# Designing a minibinder for an Actinomadura DUF5959 protein

The target is a DUF5959 family protein from Actinomadura.

Target sequence: MTNPAFPDLIDLADDLGDSVVLRISHAEDGCLVGEIEVRSPFVGGRLLEVIHPDCLDDWEVVLDDLARGDNTAWREGRDRNEIWIEEDEGGPLRVTVVDAAGSLASAELLIEVADDWLDDHYDRLDAVRDAWSGLVVSG

Starting binder sequence: SPSAEYIMGLKIINLGIVRASAAFRRAKQKFEKGKLEGLEEDLEKLIERVKDLIEALEKVPGSEAKIEELKEQLEELEEMLKEIR

Co-folded model of the target and the binder:
């Protein structure tokens, strides 16, 4: 029986087995702790993830860029896990995950996301913010 | 046998190449869309980053194909810069 306290902030996946998911396990010391999982039929990996409060605002900027059709990157050059998202006209999302603070490896996937993926991710961001705000107010 | 410092350097160069490729695609997208604000400065910085990568790779045996690929990217960057100036 699983009852996570937070929704996934990022869930980019297709029916072909390619996915990038940012899961949140708990809040700790003013941050959210979780992992970024990259999966394809061939390979997979997990990166420890720590989200500071400003990271959610940065992620909202990324979603806003994508709403305008602009290629973008989350936390590029900040010595944290990075996610780059590029959208070619009519094609899948090109999603790159970078282990910038650790191995220096990166993984790139082409993901055929659902048509409503962007609205879904705004909803996820709102839900994460609500869940986090509820913990701070309740504690 | 290569030192840990040499191997880490290769990993840094490799990530730099991946980053430069993504930056190239972002610059090209801006150029094609006519979003020229700040693009000249972005191109100048990216050109210098690509030149630095080529110079670093010239010291790495077996990197000829990657150097050629970066030189092709460099030519495209310089053409875009020329077009907006």
């Amino acid at each position: 029986m699983t009852n996570p306290a937070f929704p996934d902030l990022i869930d980019l996946a297709d029916d072909l087995g390619d996915s990038v998911v940012l899961r949140i396990s708990h809040a700790e010391d003013g941050c959210l702790v979780g992992e970024i999982e990259v999966r394809s039929p061939f390979v997979g990996g997990r990166l420890l993830e720590v989200i500071h409060p400003d990271c959610l605002d940065d992620w909202e900027v990324v979603l806003d860029d994508l709403a305008r059709g602009d290629n973008t990157a989350w936390r590029e050059g900040r010595d944290r896990n990075e996610i780059w998202i590029e959208e070619d006209e009519g094609g899948p999302l090109r999603v790159t995950v970078v282990d910038a603070a650790g191995s220096l490896a990166s993984a790139e996937l082409l993901i055929e996301v659902a048509d409503d993926w962007l609205d879904d991710h705004y909803d996820r961001l709102d839900a994460v913010r609500d869940a986090w705000s509820g913990l701070v107010v309740s504690g | 046998s290569p030192s840990a410092e040499y191997i880490m350097g290769l990993k840094i160069i490799n990530l730099g190449i991946v980053r430069a490729s993504a930056a190239f695609r972002r610059a090209k997208q801006k150029f094609e869309k006519g979003k020229l604000e700040g693009l000249e400065e972005d191109l100048e910085k990216l050109i210098e980053r690509v030149k630095d990568l080529i110079e670093a790779l010239e010291k790495v045996p077996g990197s000829e194909a990657k150097i050629e690929e970066l030189k092709e990217q460099l030519e495209e960057l310089e053409e875009m810069l020329k077009e907006i100036r």

Every structure and every effect on binding described here is a computer prediction, not a measurement.

## The binder's third helix and the surface around target Asn71

Q: What does Lys82Ala/Ile84Val do to the starting binder?

A: The pair is predicted to be tolerated, and the starting design remains the running best. Both positions lie in the binder's third helix and make no lasting contact with the target, before or after the side chains are shortened.

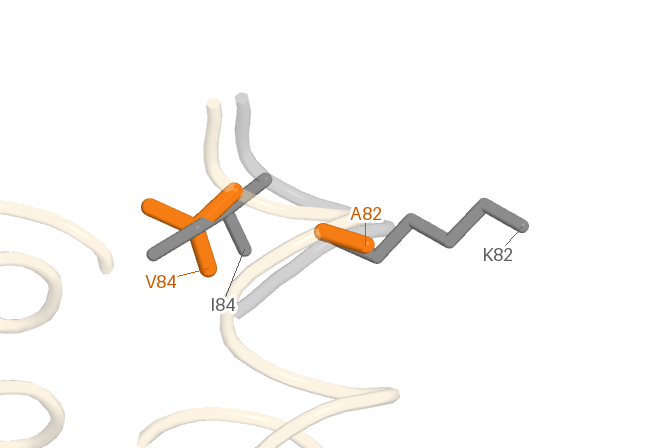
Binder mutations Lys82Ala/Ile84Val, with old side chains in gray and new ones in orange; target residues, blue in these close-ups, are too distant to appear here. Only one of the repeated predictions is pictured each time, with dashes for its possible hydrogen bonds; only those that persist from model to model count as bonds in the text.

Q: How does the binder fare with Arg26Lys, in its first helix?

A: Computed binding goes down sharply. Arg26 rests against target Asn71 and forms a salt bridge with target Glu76, whereas the mutant cannot be placed reliably on the target. Lysine keeps the positive charge, so arginine's longer reach and broad, flat tip probably matter here.

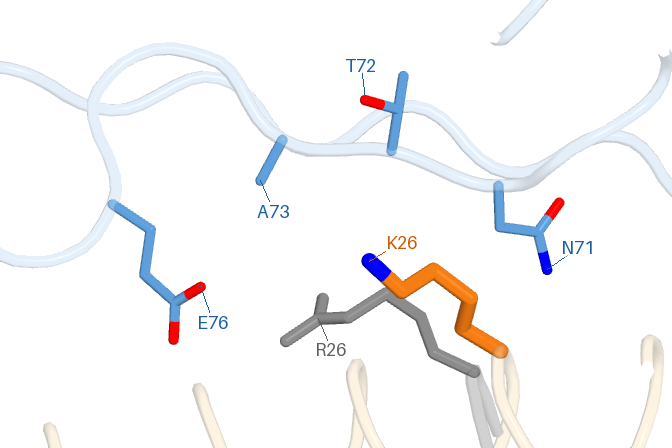
Arg26Lys beside target Asn71, Thr72, Ala73 and Glu76.

Q: What about Arg26Lys/Lys35Tyr?

A: This mutant is expected to be a much weaker binder, again with no dependable bound structure. Lys35, in a binder loop, pairs with target Asp70, and tyrosine has no charge to offer it. Since Arg26Lys is so costly alone, however, the tyrosine's own effect is unknown.

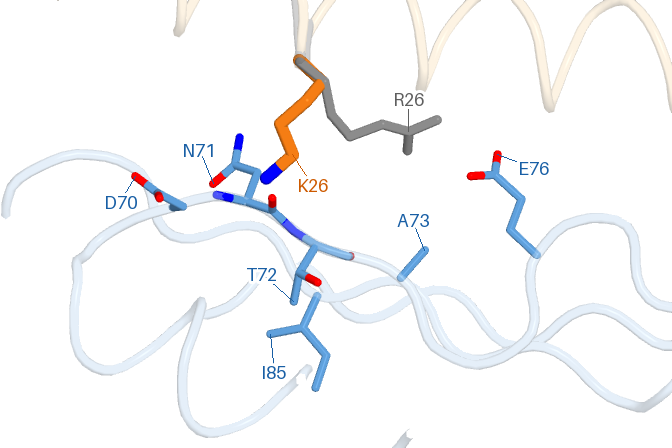
Arg26Lys from the double mutant, overlaid on the earlier pose near target Asp70, Asn71 and Glu76.

Q: How does Arg25Lys/Gln29Arg, also in the first helix, compare with the running best?

A: It is predicted to be severely damaging, and its position on the target becomes uncertain. Arg25 forms a salt bridge with target Glu86. Gln29 lies against target Asp70 and Asn71, hydrogen bonding to the backbone at Gly69 and to both backbone and side chain at Asn71. Either mutation could upset these polar contacts.

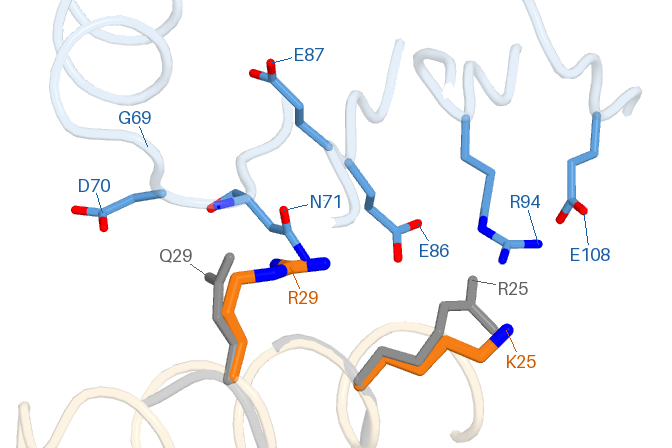
Arg25Lys/Gln29Arg overlaid on the earlier pose, with target Gly69, Asp70, Asn71, Glu86 and Arg94.

Q: Does Ala65Ser change anything?

A: Computed binding stays about level, so the starting design is retained. Neither alanine nor serine at this third-helix position touches the target consistently, leaving the added hydroxyl without a partner there.

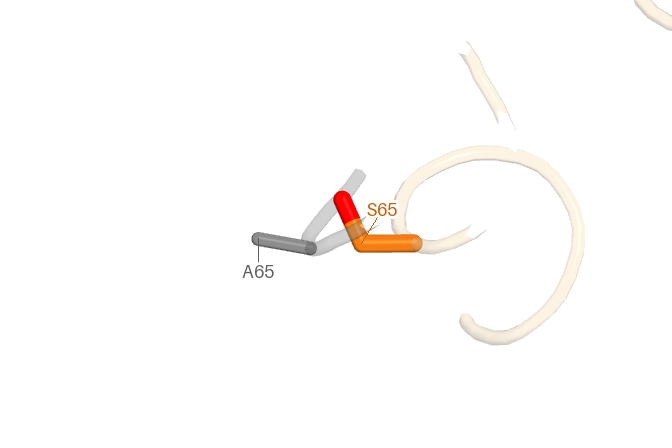
Ala65Ser, with no target residue near enough to be drawn.

## Target Trp84 and the loop at Gly69

Q: What follows from Ala23Ile, in the binder's first helix?

A: The mutation is predicted to strengthen binding greatly, and this mutant becomes the running best. Ala23 makes no steady contact, but isoleucine reaches target Trp84. Its branched hydrocarbon side chain suits the broad indole ring and probably shields more of it from water. Binder Val18 loses its packing against that tryptophan, apparently an affordable exchange.

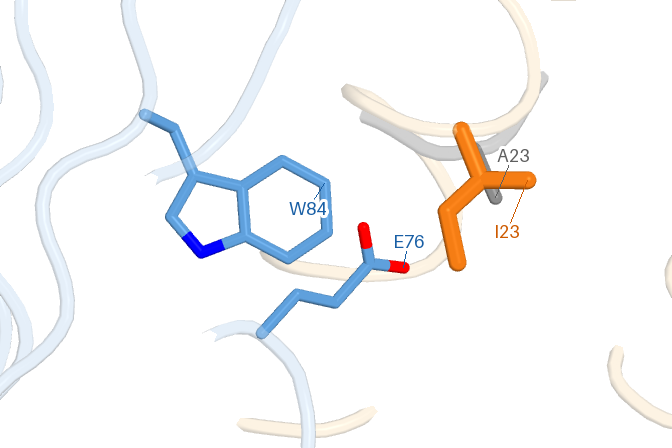
Ala23Ile beside target Glu76 and Trp84.

Q: With Ile23 in place, what is the effect of Arg26Lys/Gln29Thr?

A: A far weaker binder is expected. Lys26 still lies against target Asn71 and hydrogen bonds to its backbone, but the salt bridge to Glu76 is gone. The short Thr29 loses its hold on the target altogether.

Binder Arg49 picks up target Glu76, yet other contacts disappear: binder Leu15 with target Leu104, Lys33 with the Gly69 backbone, and Lys35 with Asp70. The disturbance thus spreads along the interface, though the share due to each mutation is unclear.

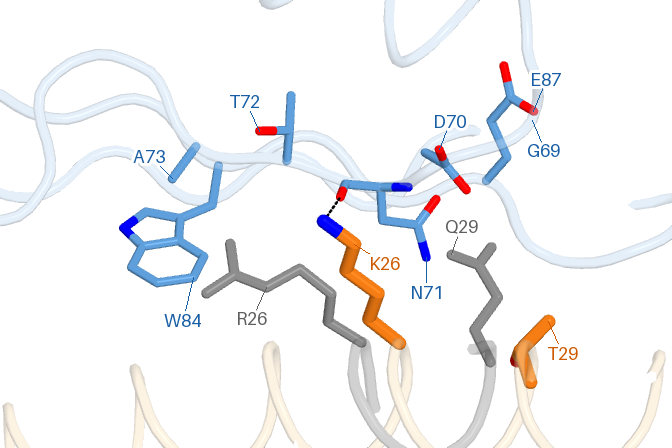
Arg26Lys/Gln29Thr with target Gly69, Asp70, Asn71 and Trp84.

Q: How does Ile12His/Arg26Glu fare?

A: Computed binding falls steeply, and no trustworthy pose emerges. Binder Ile12 only grazes target Leu104, while Arg26 engages Asn71 and Glu76. Glutamate at position 26 would put a negative charge near target Glu76, making it the likelier cause, although the histidine is not tested separately.

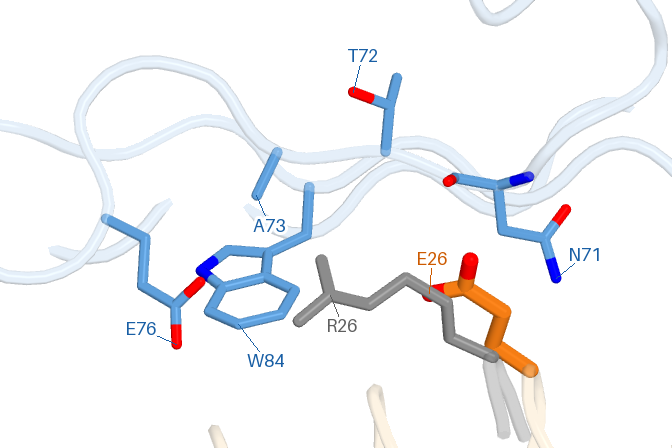
Arg26Glu near target Asn71, Ala73, Glu76 and Trp84.

Q: What happens with Gln29Leu alone?

A: It is predicted to weaken binding drastically, leaving the bound arrangement in doubt. Leucine is close to glutamine in size, but its side chain cannot hydrogen bond to target Gly69 or Asn71. This loop seems to need a polar partner for its exposed backbone.

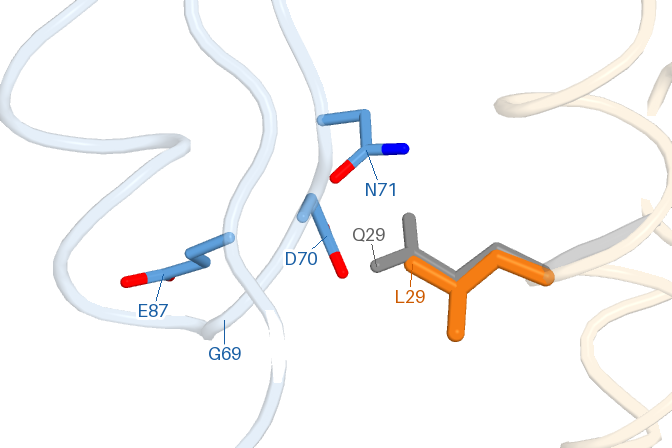
Gln29Leu overlaid on the earlier pose, beside target Gly69, Asp70, Asn71 and Glu87.

Q: And Lys33Thr, one helical turn farther along?

A: This mutation is predicted to be highly damaging, with no reliable placement of the binder. Lys33 hydrogen bonds to the backbone of target Gly69 and forms a salt bridge with Asp70. Threonine is uncharged and probably too short to reach the loop.

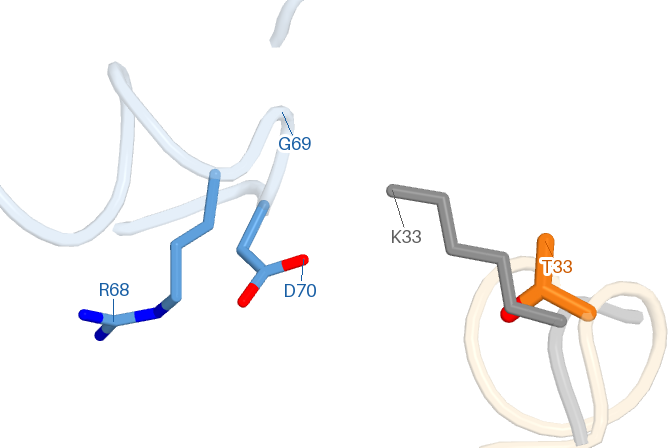
Lys33Thr overlaid on the earlier pose, near target Arg68, Gly69 and Asp70.

Q: What does Ala22Leu/Gln29Lys do?

A: The pair is predicted to be advantageous, and it joins Ile23 in the new running best. Binder Ala22 touches only target Trp84, whereas leucine also covers Glu86 and Thr96 on the target's strands. Lys29 keeps the hydrogen bonds to the Gly69 backbone and to Asn71. It gives up glutamine's packing on the loop and its bond to the Asn71 backbone, but gains a bond to the backbone of target Glu87.

Both wider packing and a long hydrogen bond donor are plausible benefits. Neither mutation is tested alone, so the credit stays with the pair.

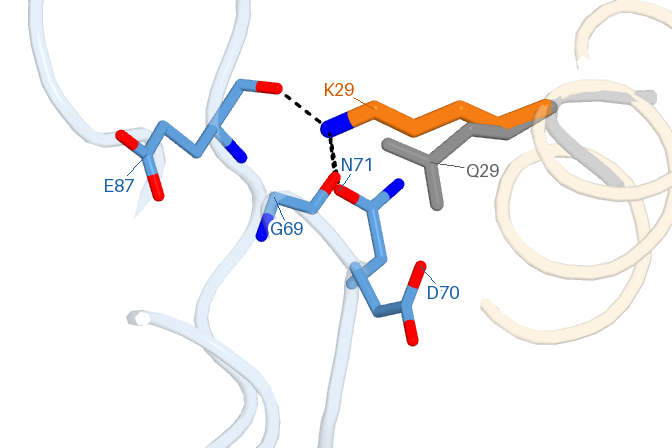
Gln29Lys from the double mutant, with target Gly69, Asp70, Asn71 and Glu87.

## The target's strands and the patch around Leu104

Q: How does Val18Leu, in the first helix, affect the running best?

A: It is predicted to be tolerated, with no clear gain, and is not carried forward. Val18 brushes target Thr96 and Ser106, and leucine adds only a glancing contact with Val98. Meanwhile binder Leu22 stops packing against Thr96, so the extra bulk seems to rearrange contacts more than add to them.

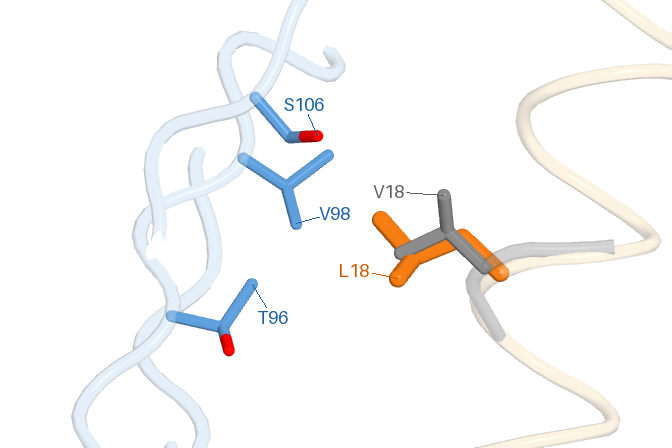
Val18Leu near target Thr96, Val98 and Ser106.

Q: What is the result of Leu15Tyr/Arg19His?

A: Computed binding drops a long way. Tyr15 keeps leucine's contacts with target Val98 and Leu104 and adds Ala100. His19 lies against target Trp84, but offers Glu82 a hydrogen bond in place of arginine's salt bridge. Binder Lys11 also loses target Leu104, and binder Leu22 loses Glu86.

The missing charge pair or the tyrosine's bulk could be responsible. In either case, new contacts at the mutated positions do not guarantee a better interface.

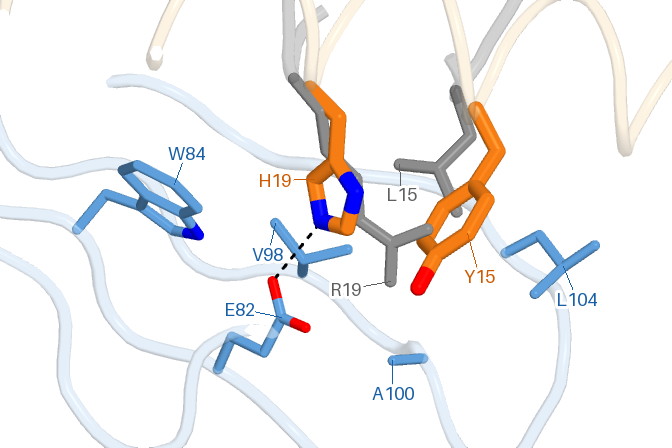
Leu15Tyr/Arg19His with target Glu82, Trp84, Val98, Ala100 and Leu104.

Q: What about Arg19Trp by itself?

A: This mutant is expected to be a much weaker binder, and its pose is unreliable. Tryptophan cannot replace the salt bridge to target Glu82, and its rigid rings may be hard to accommodate. Together with the histidine mutant, this suggests that position 19 needs a long, positively charged side chain.

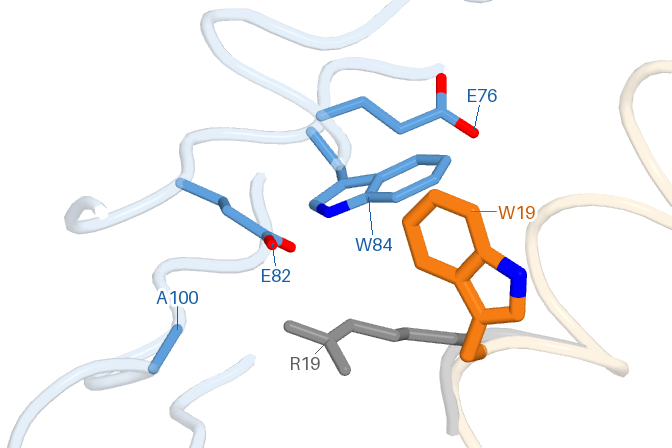
Arg19Trp overlaid on the earlier pose, near target Glu76, Glu82, Trp84 and Ala100.

Q: Does Lys11Arg make a difference?

A: Predicted binding is essentially unchanged, and Lys11 stays. Both residues lean on target Leu104 from the binder's first helix. The contact probably uses the hydrocarbon stretch they share, so the form of the charged tip matters little.

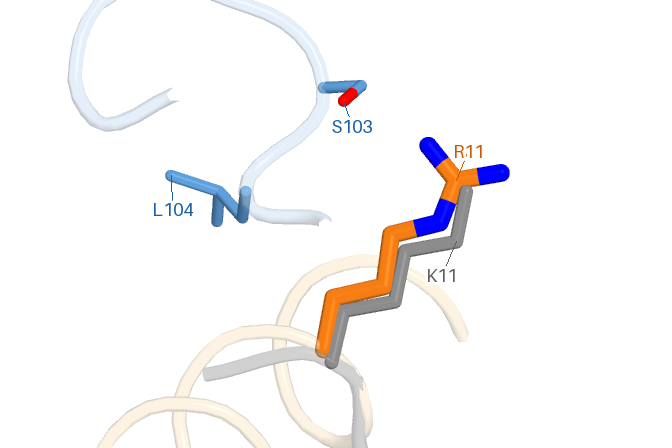
Lys11Arg beside target Ser103 and Leu104.

Q: How does the binder respond to Arg25Leu?

A: The mutation is predicted to weaken binding. Arg25 forms a salt bridge with target Glu86 but also sits near the like charge of target Arg94. Leucine removes both interactions and makes only faint contact with Asn71 and Glu86. The attraction appears to be worth more than the repulsion costs.

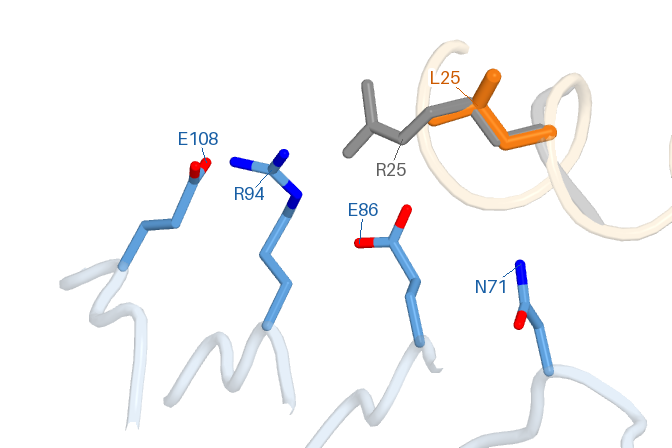
Arg25Leu among target Asn71, Glu86, Arg94 and Glu108.

Q: What comes of Ile12Glu?

A: It is predicted to be tolerated, and the running best stands. Binder Ile12 just skims target Leu104, while glutamate packs against it, presumably through its methylene groups. Accepting a charge suggests that this position lies at the edge of the interface, open to water.

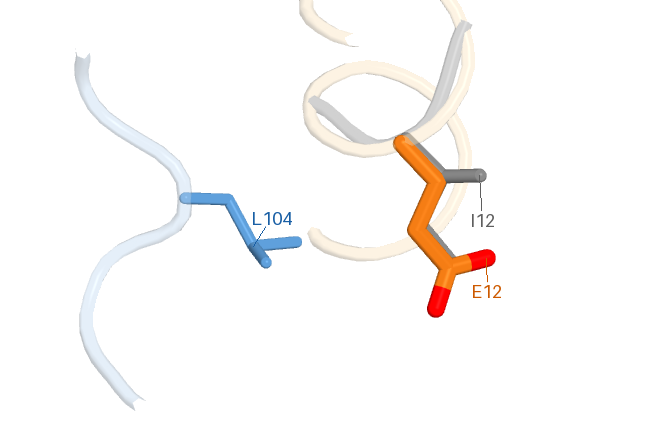
Ile12Glu next to target Leu104.

Q: What does Leu15Val do?

A: Computed binding holds roughly steady, and Leu15 is kept. The shorter valine loses target Val98 but still packs against Leu104. A smaller hydrophobic side chain seems sufficient at this patch.

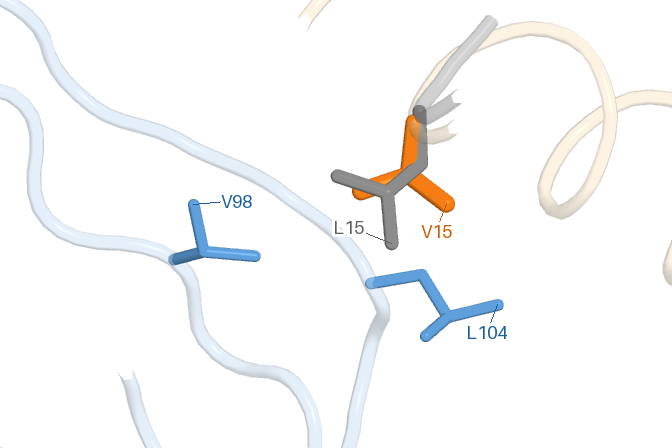
Leu15Val with target Val98 and Leu104.

## The interface as a whole

The best design overall carries Ala22Leu/Ala23Ile/Gln29Lys. It is expected to be a much stronger binder than the starting design, and its interface is predicted with confidence.

Final binder sequence: SPSAEYIMGLKIINLGIVRASLIFRRAKKKFEKGKLEGLEEDLEKLIERVKDLIEALEKVPGSEAKIEELKEQLEELEEMLKEIR

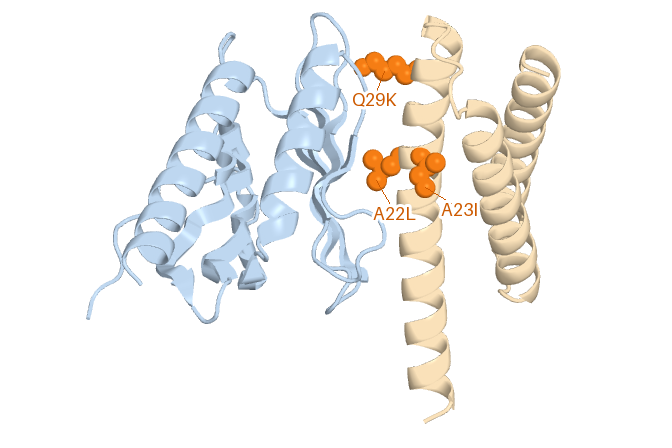
The final complex, with the target in pale blue, the binder in pale orange and the side chains that differ from the start as orange spheres.

The predictions favor a binder whose first helix combines hydrophobic packing with long, positively charged side chains. Aliphatic residues cover target Trp84: Ile23 gives the clearest single gain, and Leu22, introduced together with Lys29, extends the packing to Glu86 and Thr96. Around them, binder Arg19, Arg25 and Arg26 pair with target Glu82, Glu86 and Glu76, respectively.

At the target loop from Arg68 to Asn71, the predictions favor far-reaching hydrogen bond donors. Lysine or glutamine serves at binder position 29, Lys33 bonds to the Gly69 backbone, and Lys35 bonds to the Arg68 backbone while pairing with Asp70. The patch at target Leu104 is more forgiving, accepting lysine or arginine at binder position 11, isoleucine or glutamate at 12, and leucine or valine at 15. The third-helix mutations tried make little difference.

The changes to avoid are those that remove the positive charge at binder positions 19, 25 or 33, put leucine at 29, or replace Arg26, where even lysine is predicted to weaken binding greatly.